# Nanobody substitutions against EthD

The target is EthD, a bacterial ethyl tert-butyl ether degradation protein; the sequence may represent one domain of it. The site combines helices, strands and loops, with many hydrophobic side chains.

Target sequence: MVKIVFCLRRNPAMSTEEFQDYWRNRHASLVAERAASLGILRYVQSHRLQTAAFDYMADERGCHVPPYDGVAELWFGSEKVLTRTKAPPEAALEATRDLIADEARFIDLQNSPIFVAVEHEIL

Starting nanobody: QVQLVETGGGLVQPGGSLRLSCAASGFTGIIVGMGWARQVPGKGLEWVSYILGAIIIYYQDSVKGRFTISRDNAKSTVYLQMNSLKPEDTAVYYCATEEYDVEDGEFYSSWGQGTQVTVSS

Predicted structure:
């Protein structure tokens, strides 16, 4: 099993509240509707809490990079789902384009890292 | 105007390797897809491999396990590593890109001029 990790920075034209609402209530529906055609098995959104109560964690460690506004995680059965040997169905191509276009509305894409990962469960 | 610069083609013996490179420039939107198609003599244009977003990576059955597509986003460049080349791989290889323009909400495709790969038997 592998996952895509997408580290989101908010579109600067949106408030934090607008970003969180759009992501959770509008974009999430699109992901859910397209999940089967893309082979997405699980989708989780981690929204950064809007509080200073936890700033000490970064301060104590000298973490100077501004945190992301959230993290999206998408699970797939294996790398084979991401690397296809048959032409993708038109529905999968359309779904990918729909997601990219919607992401551009609320995500600062050029400053938002995305990568594929393998999990190692330690606890 | 999007410009696609292809390099790395040439003549190689069967079993040999080549690495194709394609650098994109002059785009105004986001390069969301990059890939390779080929024109085999006497056949139509066929997709070899491409990447669309982070979700779709495609390989034609005849090249899977021998060819590897990769992308360097910082350089807007796509590569095709071609190993264990066969005479059947002789073709003109074309780079292609797909761009998303945030301002008009449309996707656009662009194609390179092609690079010749010849696998001599």
């Amino acid at each position: 099993m592998v996952k895509i990790v997408f580290c989101l920075r908010r579109n600067p034209a949106m408030s934090t509240e607008e970003f969180q609402d759009y992501w959770r209530n509008r974009h999430a529906s699109l992901v859910a509707e397209r999940a089967a055609s893309l082979g997405i098995l699980r989708y989780v959104q981690s929204h950064r809490l809007q509080t200073a109560a936890f700033d000490y964690m970064a301060d104590e460690r000298g973490c100077h990079v501004p945190p992301y506004d959230g993290v999206a995680e998408l699970w797939f059965g294996s790398e084979k789902v991401l690397t296809r040997t048959k032409a993708p169905p038109e529905a999968a191509l359309e779904a990918t384009r729909d997601l990219i276009a919607d992401e551009a509305r609320f995500i600062d894409l050029q400053n938002s890292p995305i990568f594929v990962a393998v999990e190692h469960e330690i606890l | 105007q999007v410009q696609l610069v292809e390099t790395g083609g040439g003549l190689v013996q069967p079993g040999g390797s080549l690495r194709l490179s394609c650098a994109a420039s002059g785009f105004t939107g986001i390069i969301v897809g990059m890939g390779w198609a080929r024109q085999v003599p006497g056949k139509g244009l066929e997709w070899v491999s491409y990447i669309l977003g982070a979700i779709i990576i495609y390989y034609q059955d005849s090249v899977k396990g021998r060819f590897t597509i990769s992308r360097d986003n910082a350089k807007s460049t796509v590569y095709l590593q071609m190993n264990s080349l066969k005479p059947e791989d002789t073709a003109v290889y074309y780079c292609a890109t797909e761009e998303y323009d945030v301002e008009d909400g449309e996707f656009y495709s662009s194609w390179g001029q092609g690079t010749q790969v010849t696998v001599s038997s």

Numbering is sequential along each chain, not by an antibody scheme. Initially, the nanobody's CDR2 loop lies along target residues 82 to 93, while CDR1 and CDR3 meet the helix carrying target Arg97 and Ile100. Structures and outcomes alike are computed, not measured: each binding change reflects how a structure prediction model rates the interface.

Every substitution is in the nanobody. Each candidate is built on and compared with the template, the best design so far.

## Candidate 1

Leucine 52 goes to isoleucine, isoleucine 55 to threonine and tyrosine 58 to alanine. In the template, Leu52 rests on target Thr96 and Arg97, Ile55 on target Leu38, and Tyr58 on target Thr85, Lys86 and Ala87.

The predicted effect is negative, and the template stays. The model cannot place this candidate reliably. Reduced hydrophobic surface is one possible cause.

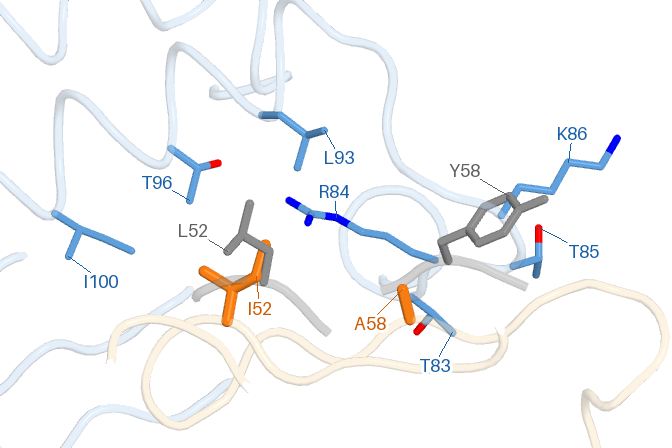
Tyrosine 58 to alanine and leucine 52 to isoleucine near target Thr85, Lys86 and Thr96, with old side chains gray, new ones orange and target residues blue. The close-ups each come from a single predicted structure, whose polar contacts are dashed; the text counts only contacts that most of the models share.

## Candidate 2

Isoleucine 55, against target Leu38, becomes phenylalanine. Tyrosine 58, along target Thr85 to Ala87, becomes isoleucine.

The candidate ranks worse and is dropped. No dependable pose emerges, so contacts cannot explain the result.

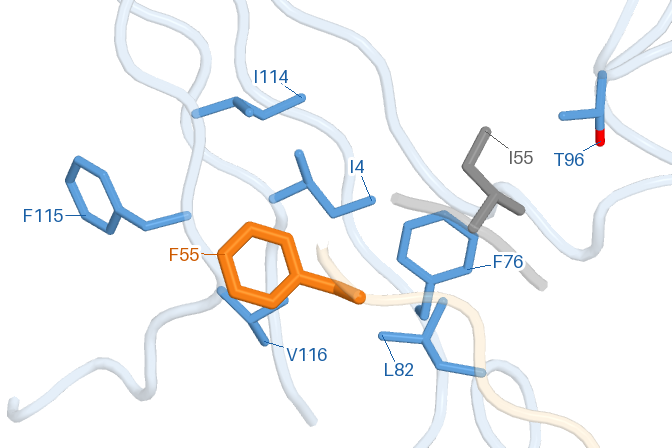
Isoleucine 55 to phenylalanine, laid onto the template's pose, near target Ile4, Phe76 and Val116.

## Candidate 3

Isoleucine 31, with no steady contact, changes to proline. Isoleucine 56, which meets target Pro88, Ala92 and Leu93, changes to leucine.

The pair is predicted to boost binding greatly and becomes the template. The pose shifts: Leu56 meets target Leu82, Pro31 grazes target Ile100, Ile30 reaches that same residue, and Leu52 gains target Ala92 and Leu93. Ala54 leaves target Ile114, Ile55 leaves target Leu38, and Tyr59 loses its backbone hydrogen bond to target Arg84. Better hydrophobic seating against the helix may explain the gain, though neither substitution is tested alone.

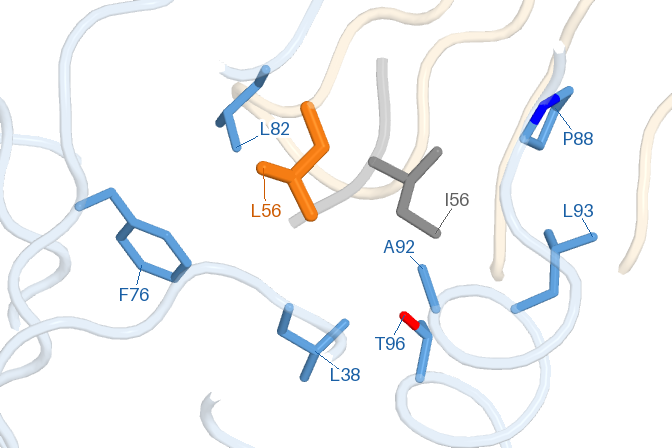
Isoleucine 56 to leucine among target Leu82, Pro88, Ala92 and Leu93.

## Candidate 4

Isoleucine 30 goes to valine, tyrosine 59 to leucine and phenylalanine 107 to glutamate. Ile30 contacts target Ile100 and Leu109, Tyr59 skims the stretch around target Thr85, and Phe107 lies against target Arg97.

The set is predicted to be very harmful and is discarded. The pose is uncertain. Glutamate could in principle pair with arginine, but it lacks the flat ring that may matter here.

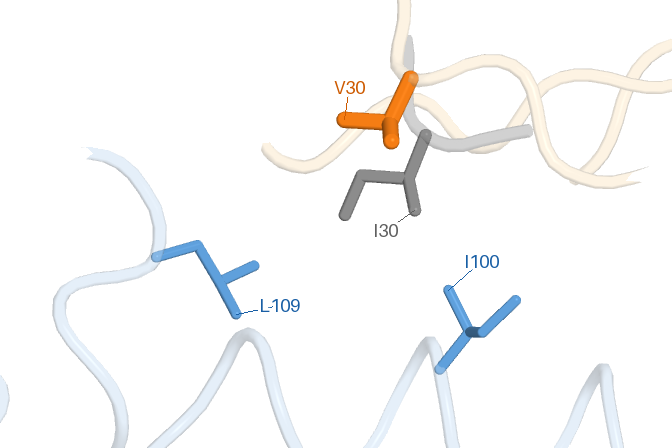
Isoleucine 30 to valine, laid onto the template's pose, beside target Ile100 and Leu109.

## Candidate 5

The substitutions are isoleucine 55 to phenylalanine, valine 102 to proline and aspartate 104 to serine. Ile55 now touches target Phe76, Val102 touches target Ala104, and Asp104 has no steady partner.

The predicted effect is positive, and all three carry forward. Phe55 meets target Ile4, and Tyr59 regains its backbone bond to target Arg84. Pro102 only brushes target Ala104, while Ser104 stays free. The ring plausibly suits the hydrophobic strand surface, although the same substitution did not succeed in candidate 2, with a different pose and partner.

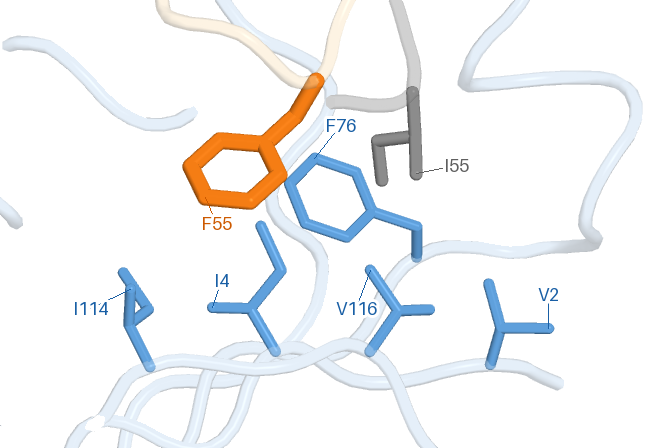
Isoleucine 55 to phenylalanine near target Val2, Ile4, Phe76 and Val116.

## Candidate 6

Tyrosine 50 becomes asparagine, phenylalanine 55 becomes valine and tyrosine 58 becomes valine. Tyr50 sits on target Pro88, Phe55 on target Ile4, and Tyr58 across target Arg84 and Lys86 to Pro89.

This candidate ranks far worse, leaving the template unchanged. It has no convincing placement. Removing these rings together probably strips away too much contact surface.

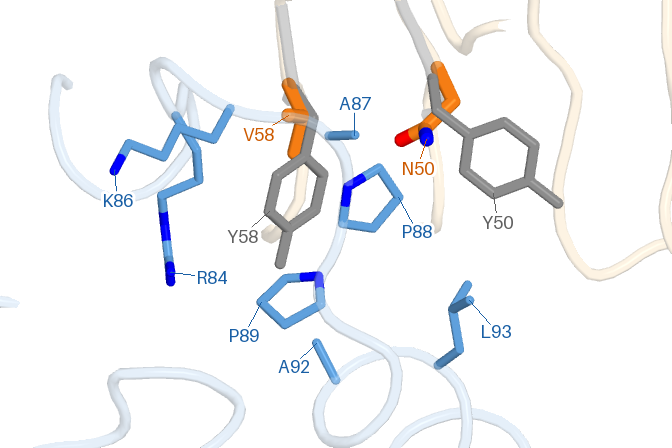
Tyrosine 58 to valine and tyrosine 50 to asparagine, laid onto the template's pose, near target Pro88 and Pro89.

## Candidate 7

Tyrosine 58 goes to phenylalanine, tyrosine 59 to asparagine, glutamate 98 to lysine and phenylalanine 107 to isoleucine. Tyr58 covers the target segment leading to Pro89, and Tyr59 bonds through its backbone to target Arg84 and Lys86. Glu98 forms a salt bridge with target Arg97, which Phe107 also touches.

The combination is predicted to impair binding severely and is rejected. Phe58 keeps only target Pro89, and Asn59 bonds to the backbone of target Thr85. Lys98 and Ile107 meet target Leu93, with Ile107 retaining Arg97. Elsewhere contacts rearrange, with Val32 moving from target Ile100 to Thr96. Replacing the salt bridge with a like charge is a likely contributor.

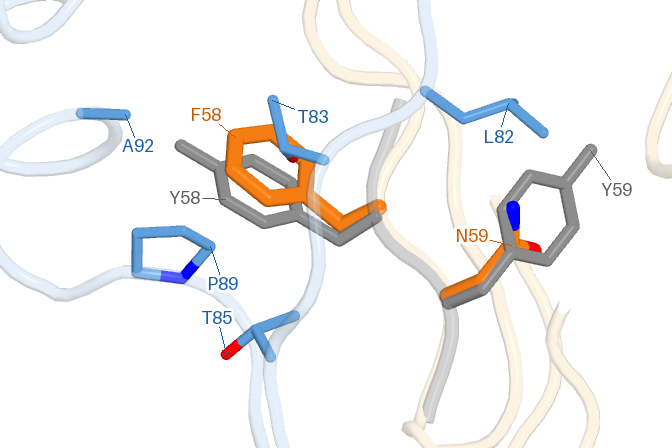
Tyrosine 58 to phenylalanine and tyrosine 59 to asparagine near target Thr85 and Pro89, with the old binder laid onto the new pose.

## Candidate 8

Leucine 52 and tyrosine 59 each change to glutamate, and tyrosine 100 to tryptophan. Leu52 nestles against target Ala92, Leu93 and Thr96, Tyr59 makes its backbone bonds, and Tyr100 covers target Ile100 and Ala101.

The predicted effect is strongly negative, so the template stands. The model finds no trustworthy pose. Burying a charge at position 52 against a largely nonpolar helix face is probably costly.

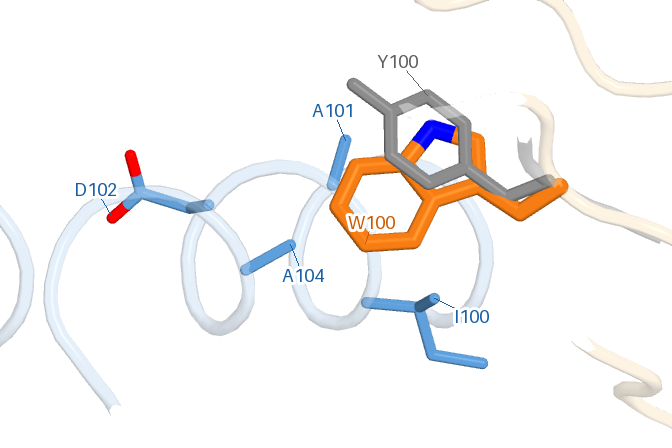
Tyrosine 100 to tryptophan, laid onto the template's pose, by target Ile100 and Ala101.

## Candidate 9

Glycine 33 goes to leucine, tyrosine 50 to phenylalanine, tyrosine 58 to isoleucine and glutamate 106 to arginine. Gly33 and Glu106 lack steady contacts, while Tyr50 and Tyr58 both lean on the target around Pro88.

The set is predicted to improve binding and becomes the template. Leu33 reaches target Leu93, Ile58 touches target Pro89, and Phe50 and Arg106 have no steady partners. Tyr59 loses its backbone bonds, and Glu98 keeps its salt bridge with less packing on target Arg97. Leucine filling space left by glycine is an appealing explanation, but is not isolated.

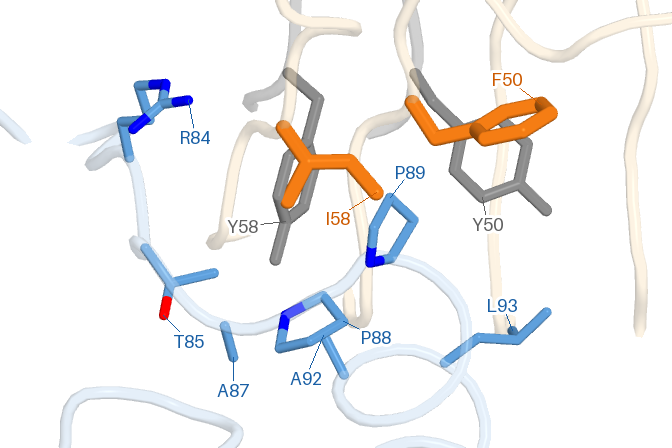
Tyrosine 58 to isoleucine and tyrosine 50 to phenylalanine near target Pro88, Pro89 and Leu93.

## Candidate 10

Valine 32 and leucine 52 each become isoleucine, isoleucine 57 becomes aspartate and isoleucine 58 becomes alanine. Val32 contacts target Ile100, and Leu52 target Ala92, Leu93 and Thr96. Ile57 skims target Leu82 to Arg84, and Ile58 meets target Pro89.

These changes are predicted to diminish binding sharply and are dropped. No reliable pose remains. Ile52 and Ala58 also appeared together in candidate 1, so altered branching or lost bulk may be responsible.

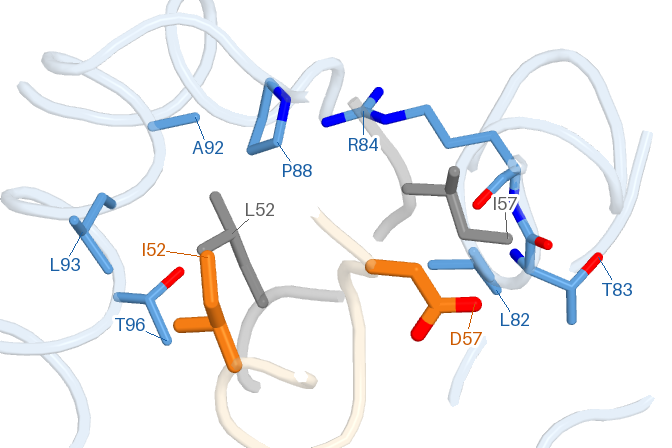
Leucine 52 to isoleucine and isoleucine 57 to aspartate near target Thr83, Leu93 and Thr96.

## Candidate 11

Valine 32 goes to leucine, glycine 53 to arginine, phenylalanine 55 to threonine and phenylalanine 107 to glycine. Val32 touches target Ile100, and Gly53 lies just beside target Thr96 and Ile100. Phe55 now spans target Ile4, Phe76 and Val116, while Phe107 covers target Arg97.

The candidate ranks far worse and is set aside. Its placement is unresolved. Losing both rings and crowding position 53 could each contribute.

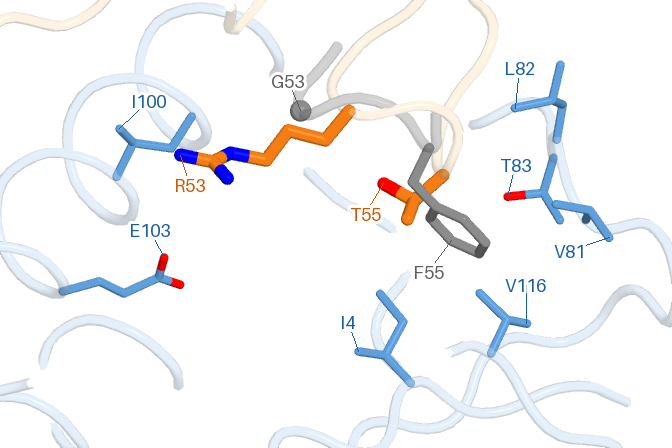
Phenylalanine 55 to threonine and glycine 53 to arginine, laid onto the template's pose, near target Ile4, Ile100 and Val116.

## Candidate 12

Isoleucine 57 changes to asparagine and tyrosine 59 to lysine. Both make only glancing contact, Ile57 with target Leu82 to Arg84 and Tyr59 with target Arg84.

The pair is predicted to be very harmful, and the template holds. The model settles on no pose. Such light contacts do not explain the size of the loss; these residues may support the shape of CDR2.

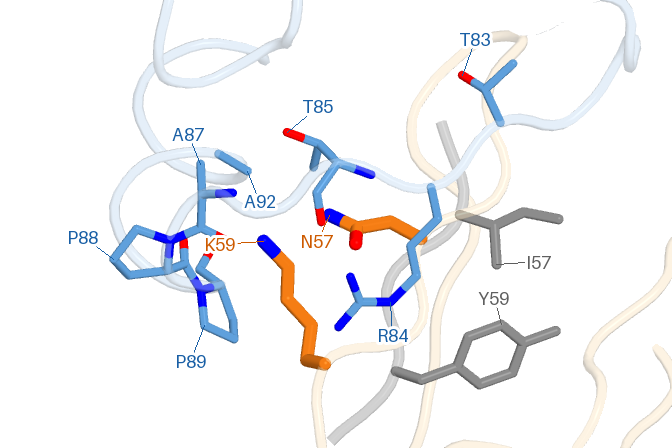
Isoleucine 57 to asparagine and tyrosine 59 to lysine, laid onto the template's pose, near target Thr83 and Arg84.

## Candidate 13

Valine 32 and phenylalanine 55 each go to tryptophan, while leucine 56 and tyrosine 100 each go to phenylalanine. Val32 and Tyr100 share target Ile100, Phe55 sits on the target strands, and Leu56 now contacts target Leu38.

The predicted effect is strongly negative, and nothing carries forward. No credible pose is found. The larger side chains at 32, 55 and 56 may overfill the available space.

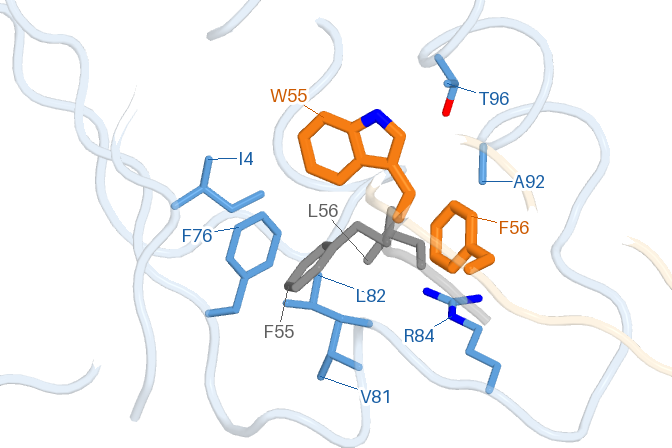
Phenylalanine 55 to tryptophan and leucine 56 to phenylalanine near target Ile4, Phe76 and Leu82.

## Candidate 14

Isoleucine 57, lightly touching target Leu82 to Arg84, becomes asparagine. Tyrosine 100, over target Ile100 and Ala101, becomes valine.

This pair is predicted to impair binding greatly and is discarded. The pose is again uncertain. Valine would cover less of the helix, but Asn57, shared with candidate 12, could account for both losses.

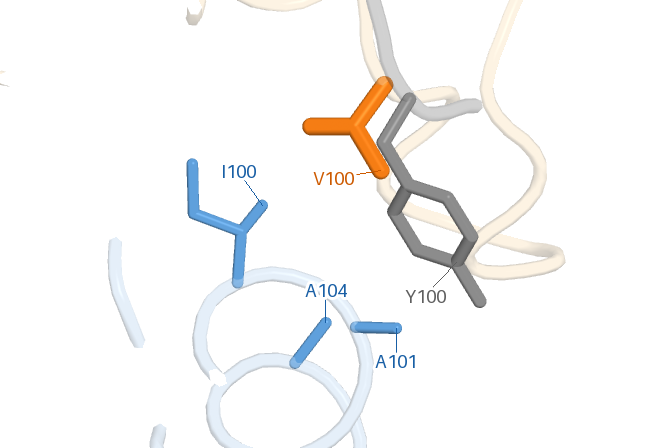
Tyrosine 100 to valine, laid onto the template's pose, by target Ile100, Ala101 and Ala104.

## Candidate 15

Glycine 53, close to target Thr96 and Ile100, goes to leucine. Phenylalanine 107, against target Arg97, goes to tyrosine.

The candidate ranks far worse, and the template remains. Leu53 presses on target Thr96, while Tyr107 keeps its contact with target Arg97 and adds a hydrogen bond to that residue's backbone. These added contacts do not explain the loss, though leucine may be too large for its gap.

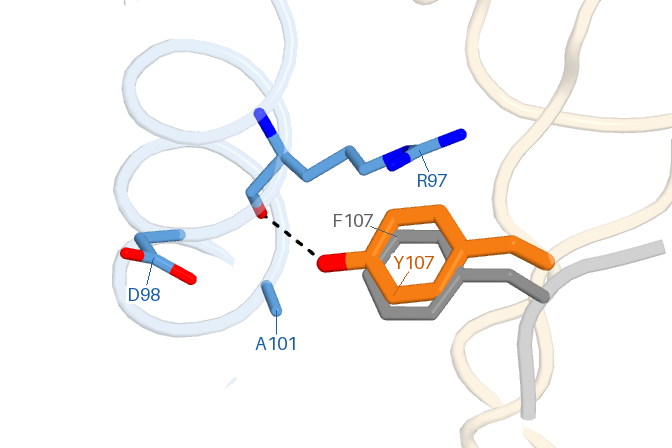
Phenylalanine 107 to tyrosine beside target Arg97, Asp98 and Ala101.

## Candidate 16

Glycine 53, bordering target Thr96 and Ile100, changes to alanine. Isoleucine 58, on target Pro89, changes to glutamine.

The pair is predicted to be harmless but no improvement, so the template stays. Ala53 keeps the same faint contacts, and Gln58 still meets target Pro89. Position 53 apparently has room for a methyl group, and position 58 can accept a polar tip.

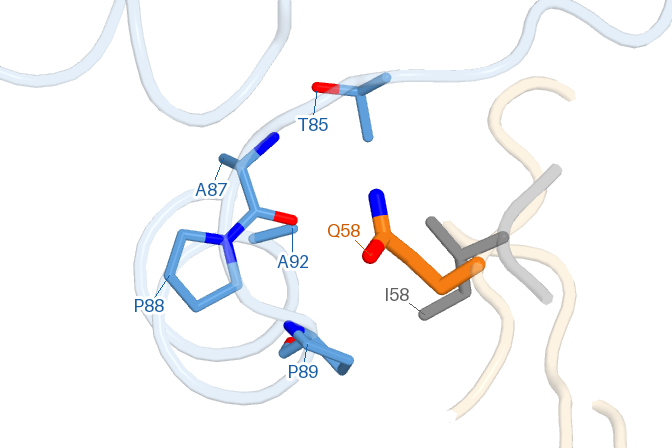
Isoleucine 58 to glutamine near target Pro88 and Pro89.

## Candidate 17

Proline 31 goes to isoleucine, phenylalanine 50 to tyrosine, leucine 56 to isoleucine and glutamate 103 to glycine. Pro31 grazes target Ile100, Leu56 contacts target Leu38, and the others have no steady partner.

The predicted effect is neutral, and the template is kept. Ile31 and Ile56 preserve those contacts, Gly103 stays free, and Tyr50 hydrogen-bonds to the backbone of target Pro89. Both substitutions from candidate 3 are undone here, suggesting that the pose no longer depends on them.

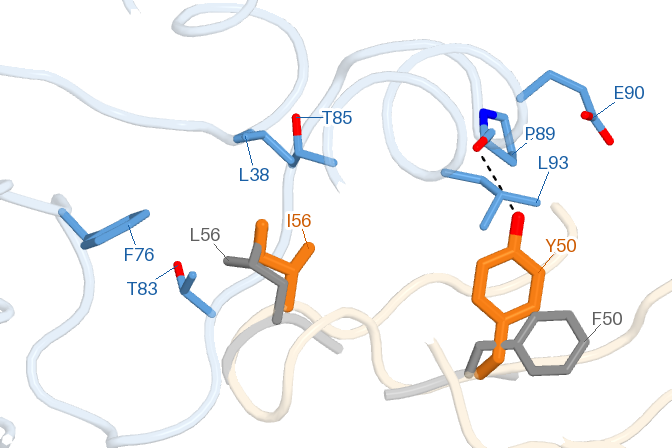
Leucine 56 to isoleucine and phenylalanine 50 to tyrosine near target Leu38, Phe76 and Pro89.

## Candidate 18

Proline 31 becomes arginine, phenylalanine 55 becomes tyrosine and glutamate 98 becomes aspartate. Pro31 brushes target Ile100, Phe55 spans target Ile4, Phe76 and Val116, and Glu98 pairs with target Arg97.

The set is predicted to diminish binding and is not adopted. Arg31 still brushes target Ile100 and Asp98 keeps the salt bridge, but Tyr55 retains only target Ile4, and Ile58 loses target Pro89. A hydroxyl may fit poorly in the hydrophobic patch.

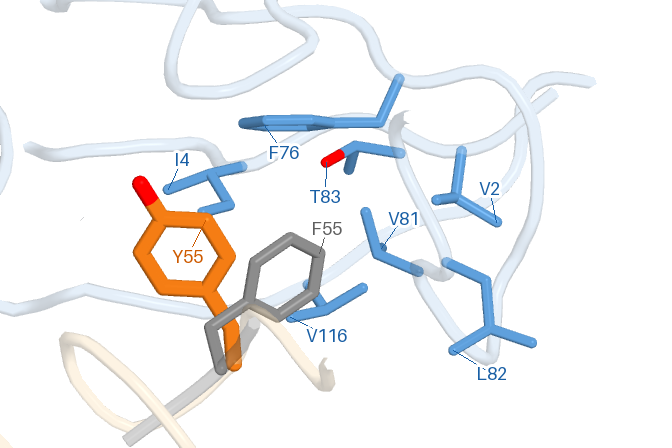
Phenylalanine 55 to tyrosine near target Ile4, Phe76 and Val116.

## What the predictions favor

The best design is candidate 9, which also carries the substitutions of candidates 3 and 5. It ranks far better than the start, with a confidently modelled interface.

Final nanobody: QVQLVETGGGLVQPGGSLRLSCAASGFTGIPVLMGWARQVPGKGLEWVSFILGAFLIIYQDSVKGRFTISRDNAKSTVYLQMNSLKPEDTAVYYCATEEYDPESGRFYSSWGQGTQVTVSS

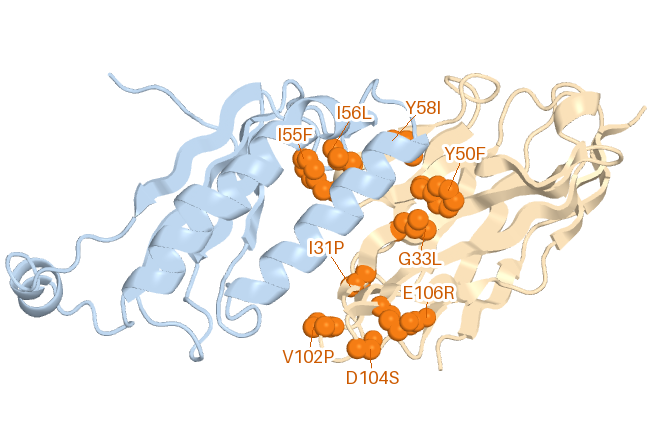
The final complex, with the target pale blue, the nanobody pale orange and side chains that differ from the start as orange spheres.

The predictions favor a mostly hydrophobic interface with closely matched side chains. On the target's helical surface, Leu33 and Leu52 cover the area around target Leu93, while Ile30, Val32 and Tyr100 surround target Ile100 and Pro102 meets target Ala104. Target Arg97 is best served by an acid at nanobody position 98 and phenylalanine at 107.

Target Ile4, Phe76 and Val116 favor phenylalanine at position 55 in the final pose, and target Leu38 accepts leucine or isoleucine at 56. Framework Trp47 and Ile58 meet target Pro89, with glutamine also tolerated at 58.

Because substitutions came in groups, the cautions are inferences. The predictions favor keeping position 53 small and retaining Ile57 and Tyr59 despite their light contacts. They disfavor charge at 52, a positive residue at 98, shrinking Phe55 or Phe107, and crowding the interface with tryptophans. An added hydrogen bond is no guarantee of better predicted binding.